Tuning a nanobody against a DUF4440 domain

The surface this nanobody covers, on a DUF4440 domain-containing protein from Pseudomonas oryzihabitans, takes in the end of a helix, the loop after it, and a neighboring turn and strand. It mixes acidic side chains with small residues and exposed backbone.

Target sequence: MHPEQEIAQHIRELERQRYEAMVEGDCDTFRRLADPRLLYIHTNGLVDTLESYLEKLRSGYYVYHSIDHPIEHLEIDSLWAFVVGEMNCAMSVNGHAKTHHNRAAATWIHANGEWKLRSYQATPLK

Starting nanobody: QVQLVESGGGLVQPGRSLRLSCAASGYDISKKAMAWYRQAPGKQRELVASININGIINYADSVKGRFTISRDNGKNTVYLQMNSLKPEDTAVYYCNVPNRPYWGQGTQVTVSS

Modelled complex:
Amino acid sequence: MHPEQEIAQHIRELERQRYEAMVEGDCDTFRRLADPRLLYIHTNGLVDTLESYLEKLRSGYYVYHSIDHPIEHLEIDSLWAFVVGEMNCAMSVNGHAKTHHNRAAATWIHANGEWKLRSYQATPLK
Amino acid sequence: QVQLVESGGGLVQPGRSLRLSCAASGYDISKKAMAWYRQAPGKQRELVASININGIINYADSVKGRFTISRDNGKNTVYLQMNSLKPEDTAVYYCNVPNRPYWGQGTQVTVSS
């Protein structure tokens, strides 16, 4: 099988697993999928680190009820993958209901035989 | 094959209580988020309550203080305790595994004097 096709399939699966962990509140899985240096950039410009994001997920400050996340672009290299798509969700932030419709960009890096989420950024769609 | 079966609905007077159950088979709910939705005639399906794997619970504003979601992992079952029922709670109630196509067939709750 073509190596790029295998990597692409793997990245699509990691994206699915990462979003499912968010909906489940599964901090252990999210941590396993993420690089410790993760920067998670929210639509309001707030930046969470891996640890600050996980604390908000664990404590219920972020609660995701549903996430639709179609991939529109996927660029693959041997050392990185760049994913662009949508992130459409129903969630609560600090107990307040929110609905988002976003363009999402995620960068995965490959090191030591593993792919890890290195950065994430969301931009509101009108 | 995954099945979710809701039960416990019925016709009750305002101010009374009902307890809904959602029994799951073919799917282990112990490590999953679970949710209750409802749909009244002519309205969109709406989230009523959810519980995630960390035990974090969320309620729709219209039911806070009156409804309680819980689960019994030993019975693979999710519950919705509905107290102080009002006519506007009349709907078909569904349980669901969030972000999965697993829905029950629903149980009717009718609150009428």

Experiments might tell a different story, because every structure and binding effect here is a model prediction. Numbering runs sequentially along each chain, with no antibody scheme. Each trial mutates the nanobody and is compared with the reference, the best design so far.

Is there any binding penalty from S50T with R100K? In CDR2, S50 grazes the target's H65, while R100 in CDR3 packs against the target's E20 and forms a salt bridge with it. The prediction is a gain, and the pair becomes the reference. T50 hydrogen-bonds to H65 and rests against it, and K100 keeps the salt bridge, though near the target's positive R16. Either mutation could be responsible.

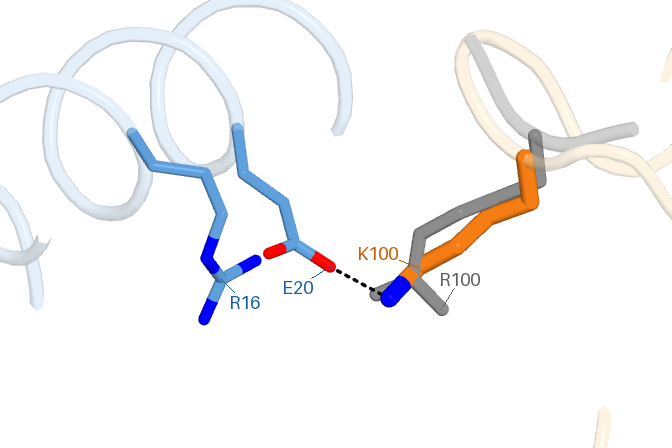
R100K beside the target's R16 and E20, with the old side chain gray, the new one orange and target residues blue. The close-ups each come from a single predicted structure, whose polar contacts are dashed; a bond that most other predictions lack is treated as absent in the text.

Assume N58T is introduced, replacing a CDR2 asparagine that packs on the target's H65 and hydrogen-bonds to H65 and S92. Is binding predicted to drop? No, it is predicted to rise, and T58 stays. The threonine keeps only the packing, and the binder's T50 stops packing on H65. These losses don't explain the gain, though threonine's liking for strands may help.

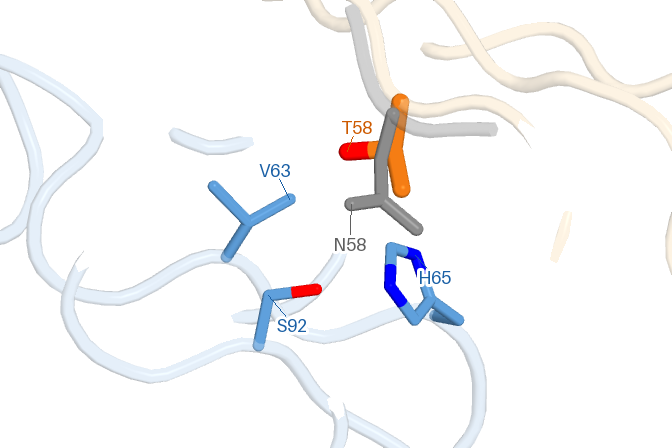
N58T with the target's V63, H65 and S92.

Is I53Y likely to hurt the interaction? I53 in CDR2 lies across the target's E24, G25 and D26, with a backbone-to-backbone hydrogen bond to E24. Yes, predicted binding weakens, so isoleucine remains. Tyrosine makes the same contacts, leaving the cause unclear, but its large ring may fit this loop less comfortably.

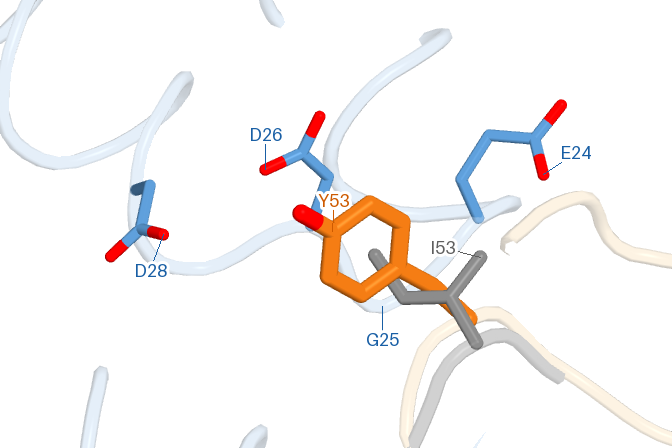
I53Y with the target's E24, G25, D26 and D28.

Would a variant with Y27L and I56S bind less well than the reference? Y27 in CDR1 only brushes the target's E24, and I56 in CDR2 sits against its G60. Yes, far less well in the prediction, and both are dropped. No reliable binding arrangement emerges. Serine may leave the glycine uncovered, or the lost aromatic ring may unsettle CDR1.

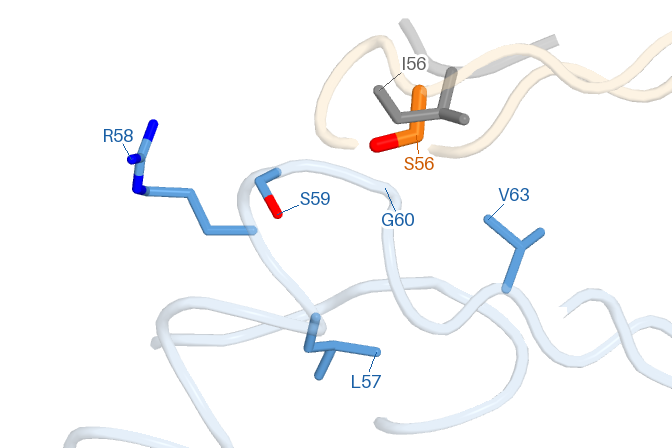
I56S near the target's L57 through G60 and V63.

Does N52A carry a penalty? This CDR2 asparagine makes only light contact with the target's V23, E24, G25 and V63. Yes, a large predicted penalty, so N52 is kept. The variant cannot be placed on the target with confidence. Such faint contacts hardly account for that, and the asparagine may instead shape the loop carrying the binder's I53 and N54.

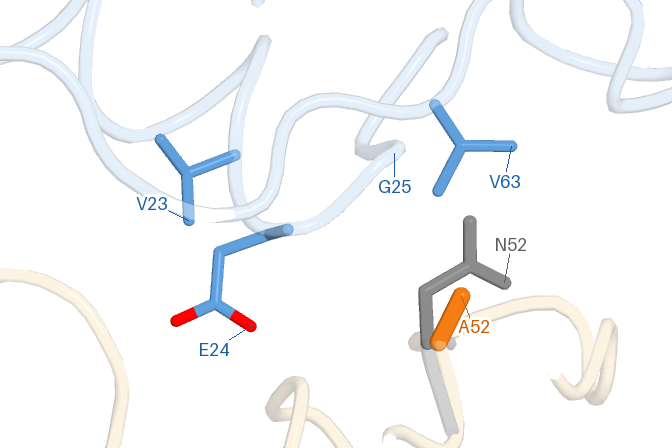
N52A, overlaid on the reference's pose, with the target's V23, E24, G25 and V63.

Suppose K32R replaces the CDR1 lysine lying against the target's E24. Does predicted binding fall? No, it stays about level, and the reference keeps lysine. Arginine packs against the same glutamate, which suggests that either long, positive side chain will do.

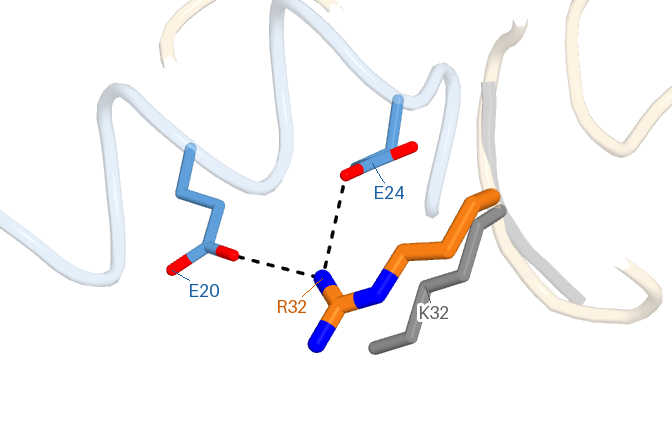
K32R with the target's E20 and E24.

Might Y27F together with I56L harm the interaction? The binder's Y27 skims the target's E24, and I56 rests on G60. Yes, it is expected to suffer, and neither mutation is retained. F27 has no lasting contact, while L56 reaches the target's S59 as well as G60. The missing hydroxyl or leucine's different branching could outweigh that extra reach.

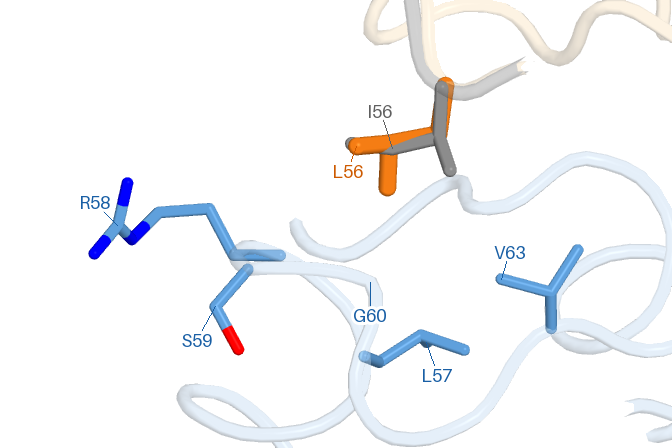
I56L near the target's L57 through G60 and V63.

Would N99P with K100R bind less well than the reference? N99 in CDR3 packs on the target's V23, S66 and I67 and hydrogen-bonds to the I67 backbone, while K100 pairs with E20. Yes, predicted binding is far worse, with no dependable pose, and the pair is discarded. Proline cannot donate a hydrogen bond and constrains the loop. It is the likelier culprit, since the starting design accommodates R100, but it is not tested alone.

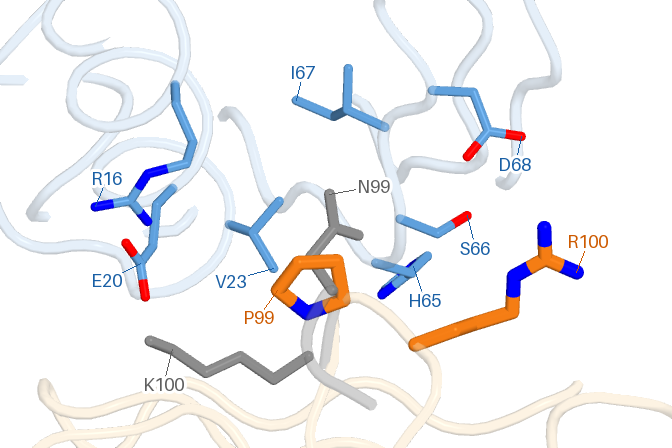
N99P and K100R with the target's R16, E20, V23 and H65 through D68.

Is there a cost to I56T plus N99E? These replace the binder's isoleucine on the target's G60 and its asparagine bonded to the I67 backbone. Yes, a heavy predicted cost, so the reference stands. The modelled complex is too uncertain to show contacts. Glutamate may be repelled by the target's E20, and threonine makes position 56 more polar, so either could be at fault.

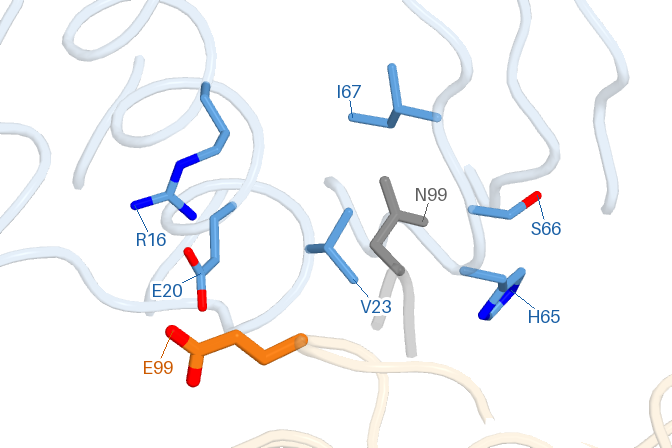
N99E, overlaid on the reference's pose, with the target's R16, E20, V23 and H65 through I67.

Say I56V alone trims the side chain covering the target's G60. Is binding predicted to drop? No, it holds roughly steady, and I56 stays. Valine still covers G60, so a slightly smaller branched, nonpolar side chain seems sufficient.

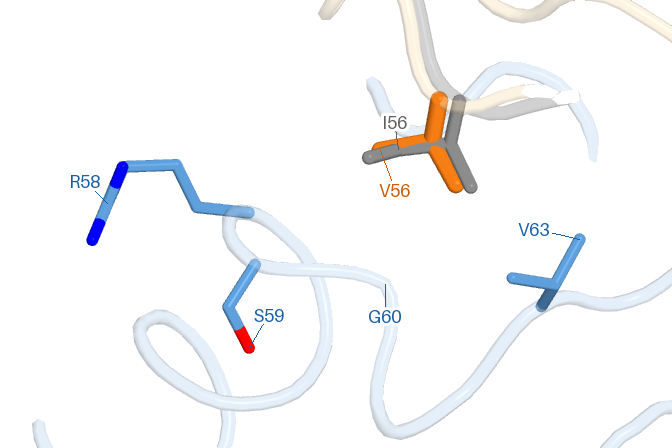
I56V near the target's R58, S59, G60 and V63.

Are K31R and P98Q likely to hurt? K31 in CDR1 barely reaches the target's E24, and P98 in CDR3 lightly touches V23 and H65. No, they are predicted to help, and both join the reference. R31 forms a salt bridge with the target's D26, and Q98 packs against V23 and H65. Together these plausibly outweigh the packing lost between the binder's A33 and E24 and between its N99 and I67.

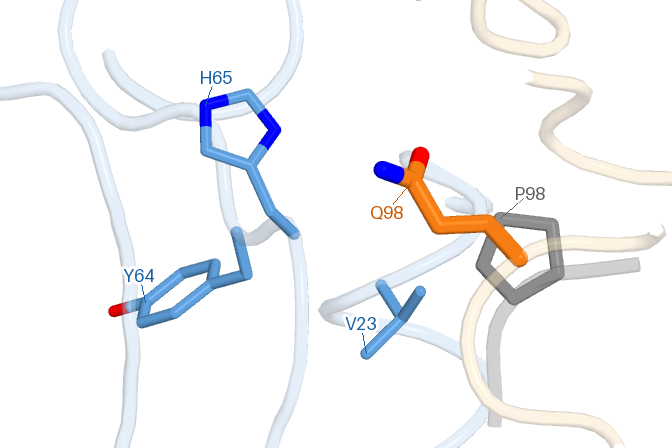
P98Q with the target's V23, Y64 and H65.

Would A33S with K100Y bind less well than the reference? A33 in CDR1 now just grazes the target's V23 and E24, and K100 holds the salt bridge to E20. Yes, much less well by prediction, so both are set aside. S33 hydrogen-bonds to the V23 backbone and, along with the binder's K32, packs on E24. But Y100 finds no steady partner, I53 stops packing on E24, and N99 loses its bond to I67. Giving up the charge pair is a plausible cause, though serine may contribute.

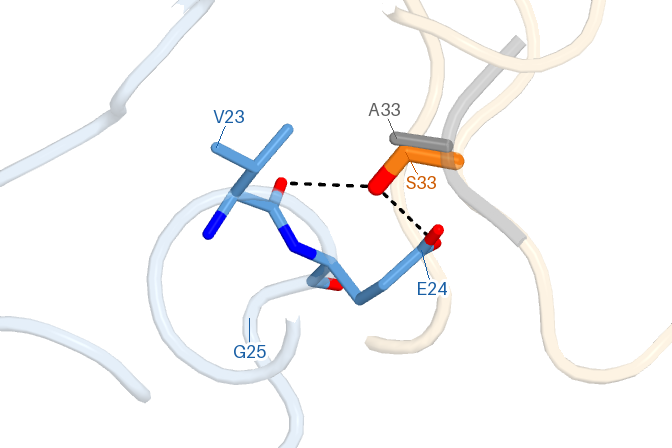
A33S with the target's V23, E24 and G25.

Any penalty from D28S and T50S? The binder's D28 in CDR1 has no stable target contact, and T50 by now only brushes the target's H65. None: the pair brings a predicted bonus and is carried forward, restoring the original serine at 50. The contacts are essentially unchanged and offer no explanation. Removing a negative charge may suit this acidic surface, but that is conjecture.

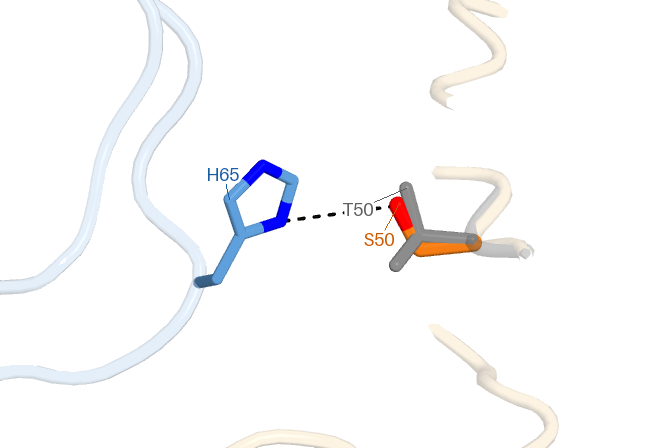
T50S with the target's H65.

Assume S50R and N99K go in together. S50 skims the target's H65, while N99 lies against V23 and S66 and bonds to the I67 backbone. Does predicted binding drop? Yes, steeply, with no trustworthy pose, and neither is kept. Arginine may crowd a spot that has held only small residues, or lysine may sit poorly near the target's R16.

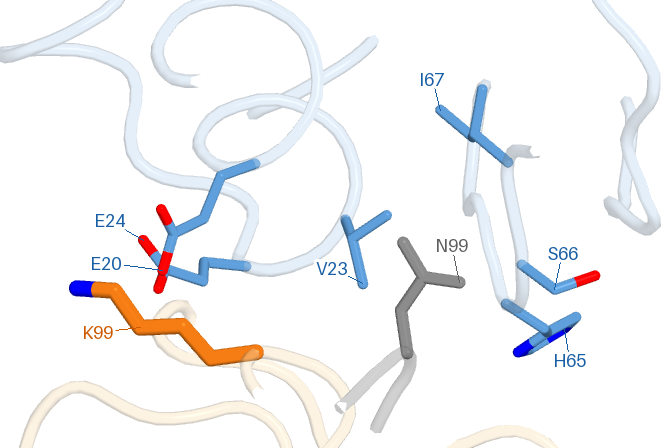
N99K, overlaid on the reference's pose, with the target's E20, V23, E24 and H65 through I67.

Is N99Y on its own likely to damage the interaction? It removes the same asparagine, with its packing on the target's V23 and S66 and its bond to I67. No, it should help, according to the prediction, and it becomes the reference. Y99 packs against the target's R16, Y19, E20, V23 and H69, hydrogen-bonding to H69 and the R16 backbone. The binder's Q98 trades its V23 packing for a bond to the H65 backbone. A neutral ring with a polar tip appears to fill space that asparagine leaves open, in a way proline, glutamate and lysine presumably cannot.

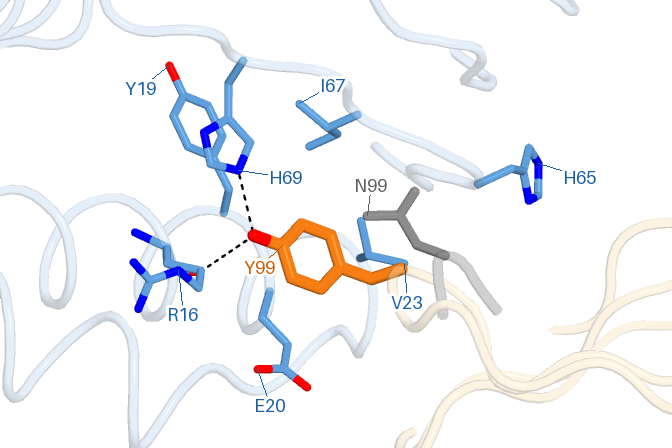
N99Y with the target's R16, Y19, E20, V23, H65, I67 and H69.

Would R31Q with K100R bind less well than the reference? The binder's R31 and K100 form salt bridges with the target's D26 and E20, respectively. Yes, predicted binding declines, and the reference is unchanged. Q31 merely brushes E24, and R100 sits near the like-charged R16 without bridging to E20. The loss of both charge pairs probably outweighs the new packing of the binder's A33 on V23.

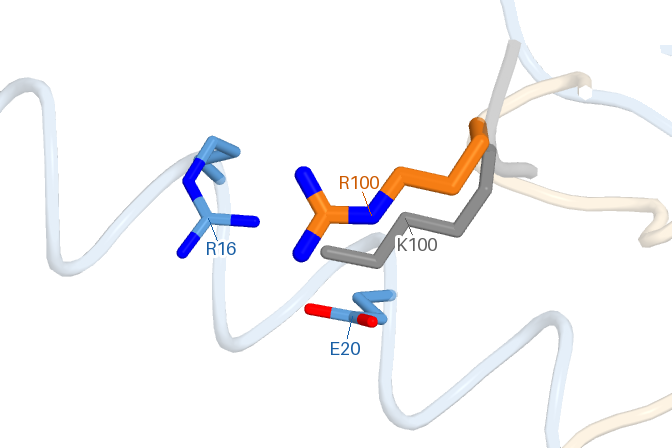
K100R with the target's R16 and E20.

The best design overall is the one made by adding N99Y. It differs from the start by D28S, K31R, N58T, P98Q, N99Y and R100K, and its predicted binding is far better, with a confidently modelled interface.

Final nanobody: QVQLVESGGGLVQPGRSLRLSCAASGYSISRKAMAWYRQAPGKQRELVASININGIITYADSVKGRFTISRDNGKNTVYLQMNSLKPEDTAVYYCNVQYKPYWGQGTQVTVSS

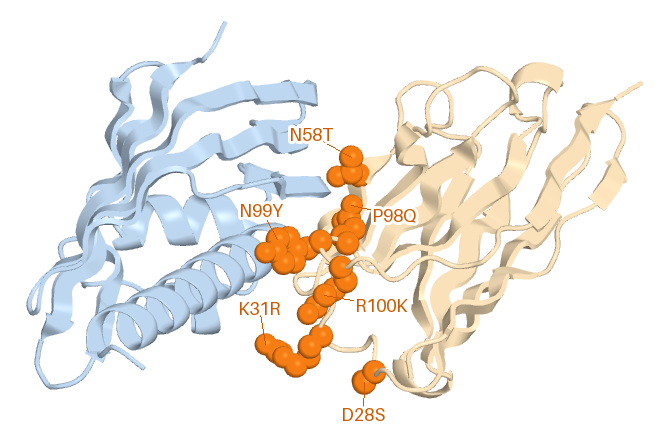
The whole final complex, with the target pale blue, the binder pale orange and side chains that differ from the start as orange spheres.

The predictions favor a binder that meets this target's acids with positive charges: R31 for D26, K32 for E24 and K100 for E20, all salt bridges in the final model. Arginine serves about equally at 32. They also favor tyrosine at 99, lying along the target's helix and reaching H69. The target's H65 is surrounded by the binder's framework L47, a small S50, T58 and Q98.

In CDR2, the predictions favor keeping N52, with I53 across the target's E24 to D26 and N54 hydrogen-bonded to the G25 backbone. Isoleucine or valine at 56 covers G60. The clearest mutations to avoid are N52A and I53Y, each unfavorable alone. Replacing Y27, making 56 polar, putting arginine at 50, placing proline or a charge at 99, and neutralizing 31 or 100 also look risky, though each is seen only alongside another mutation.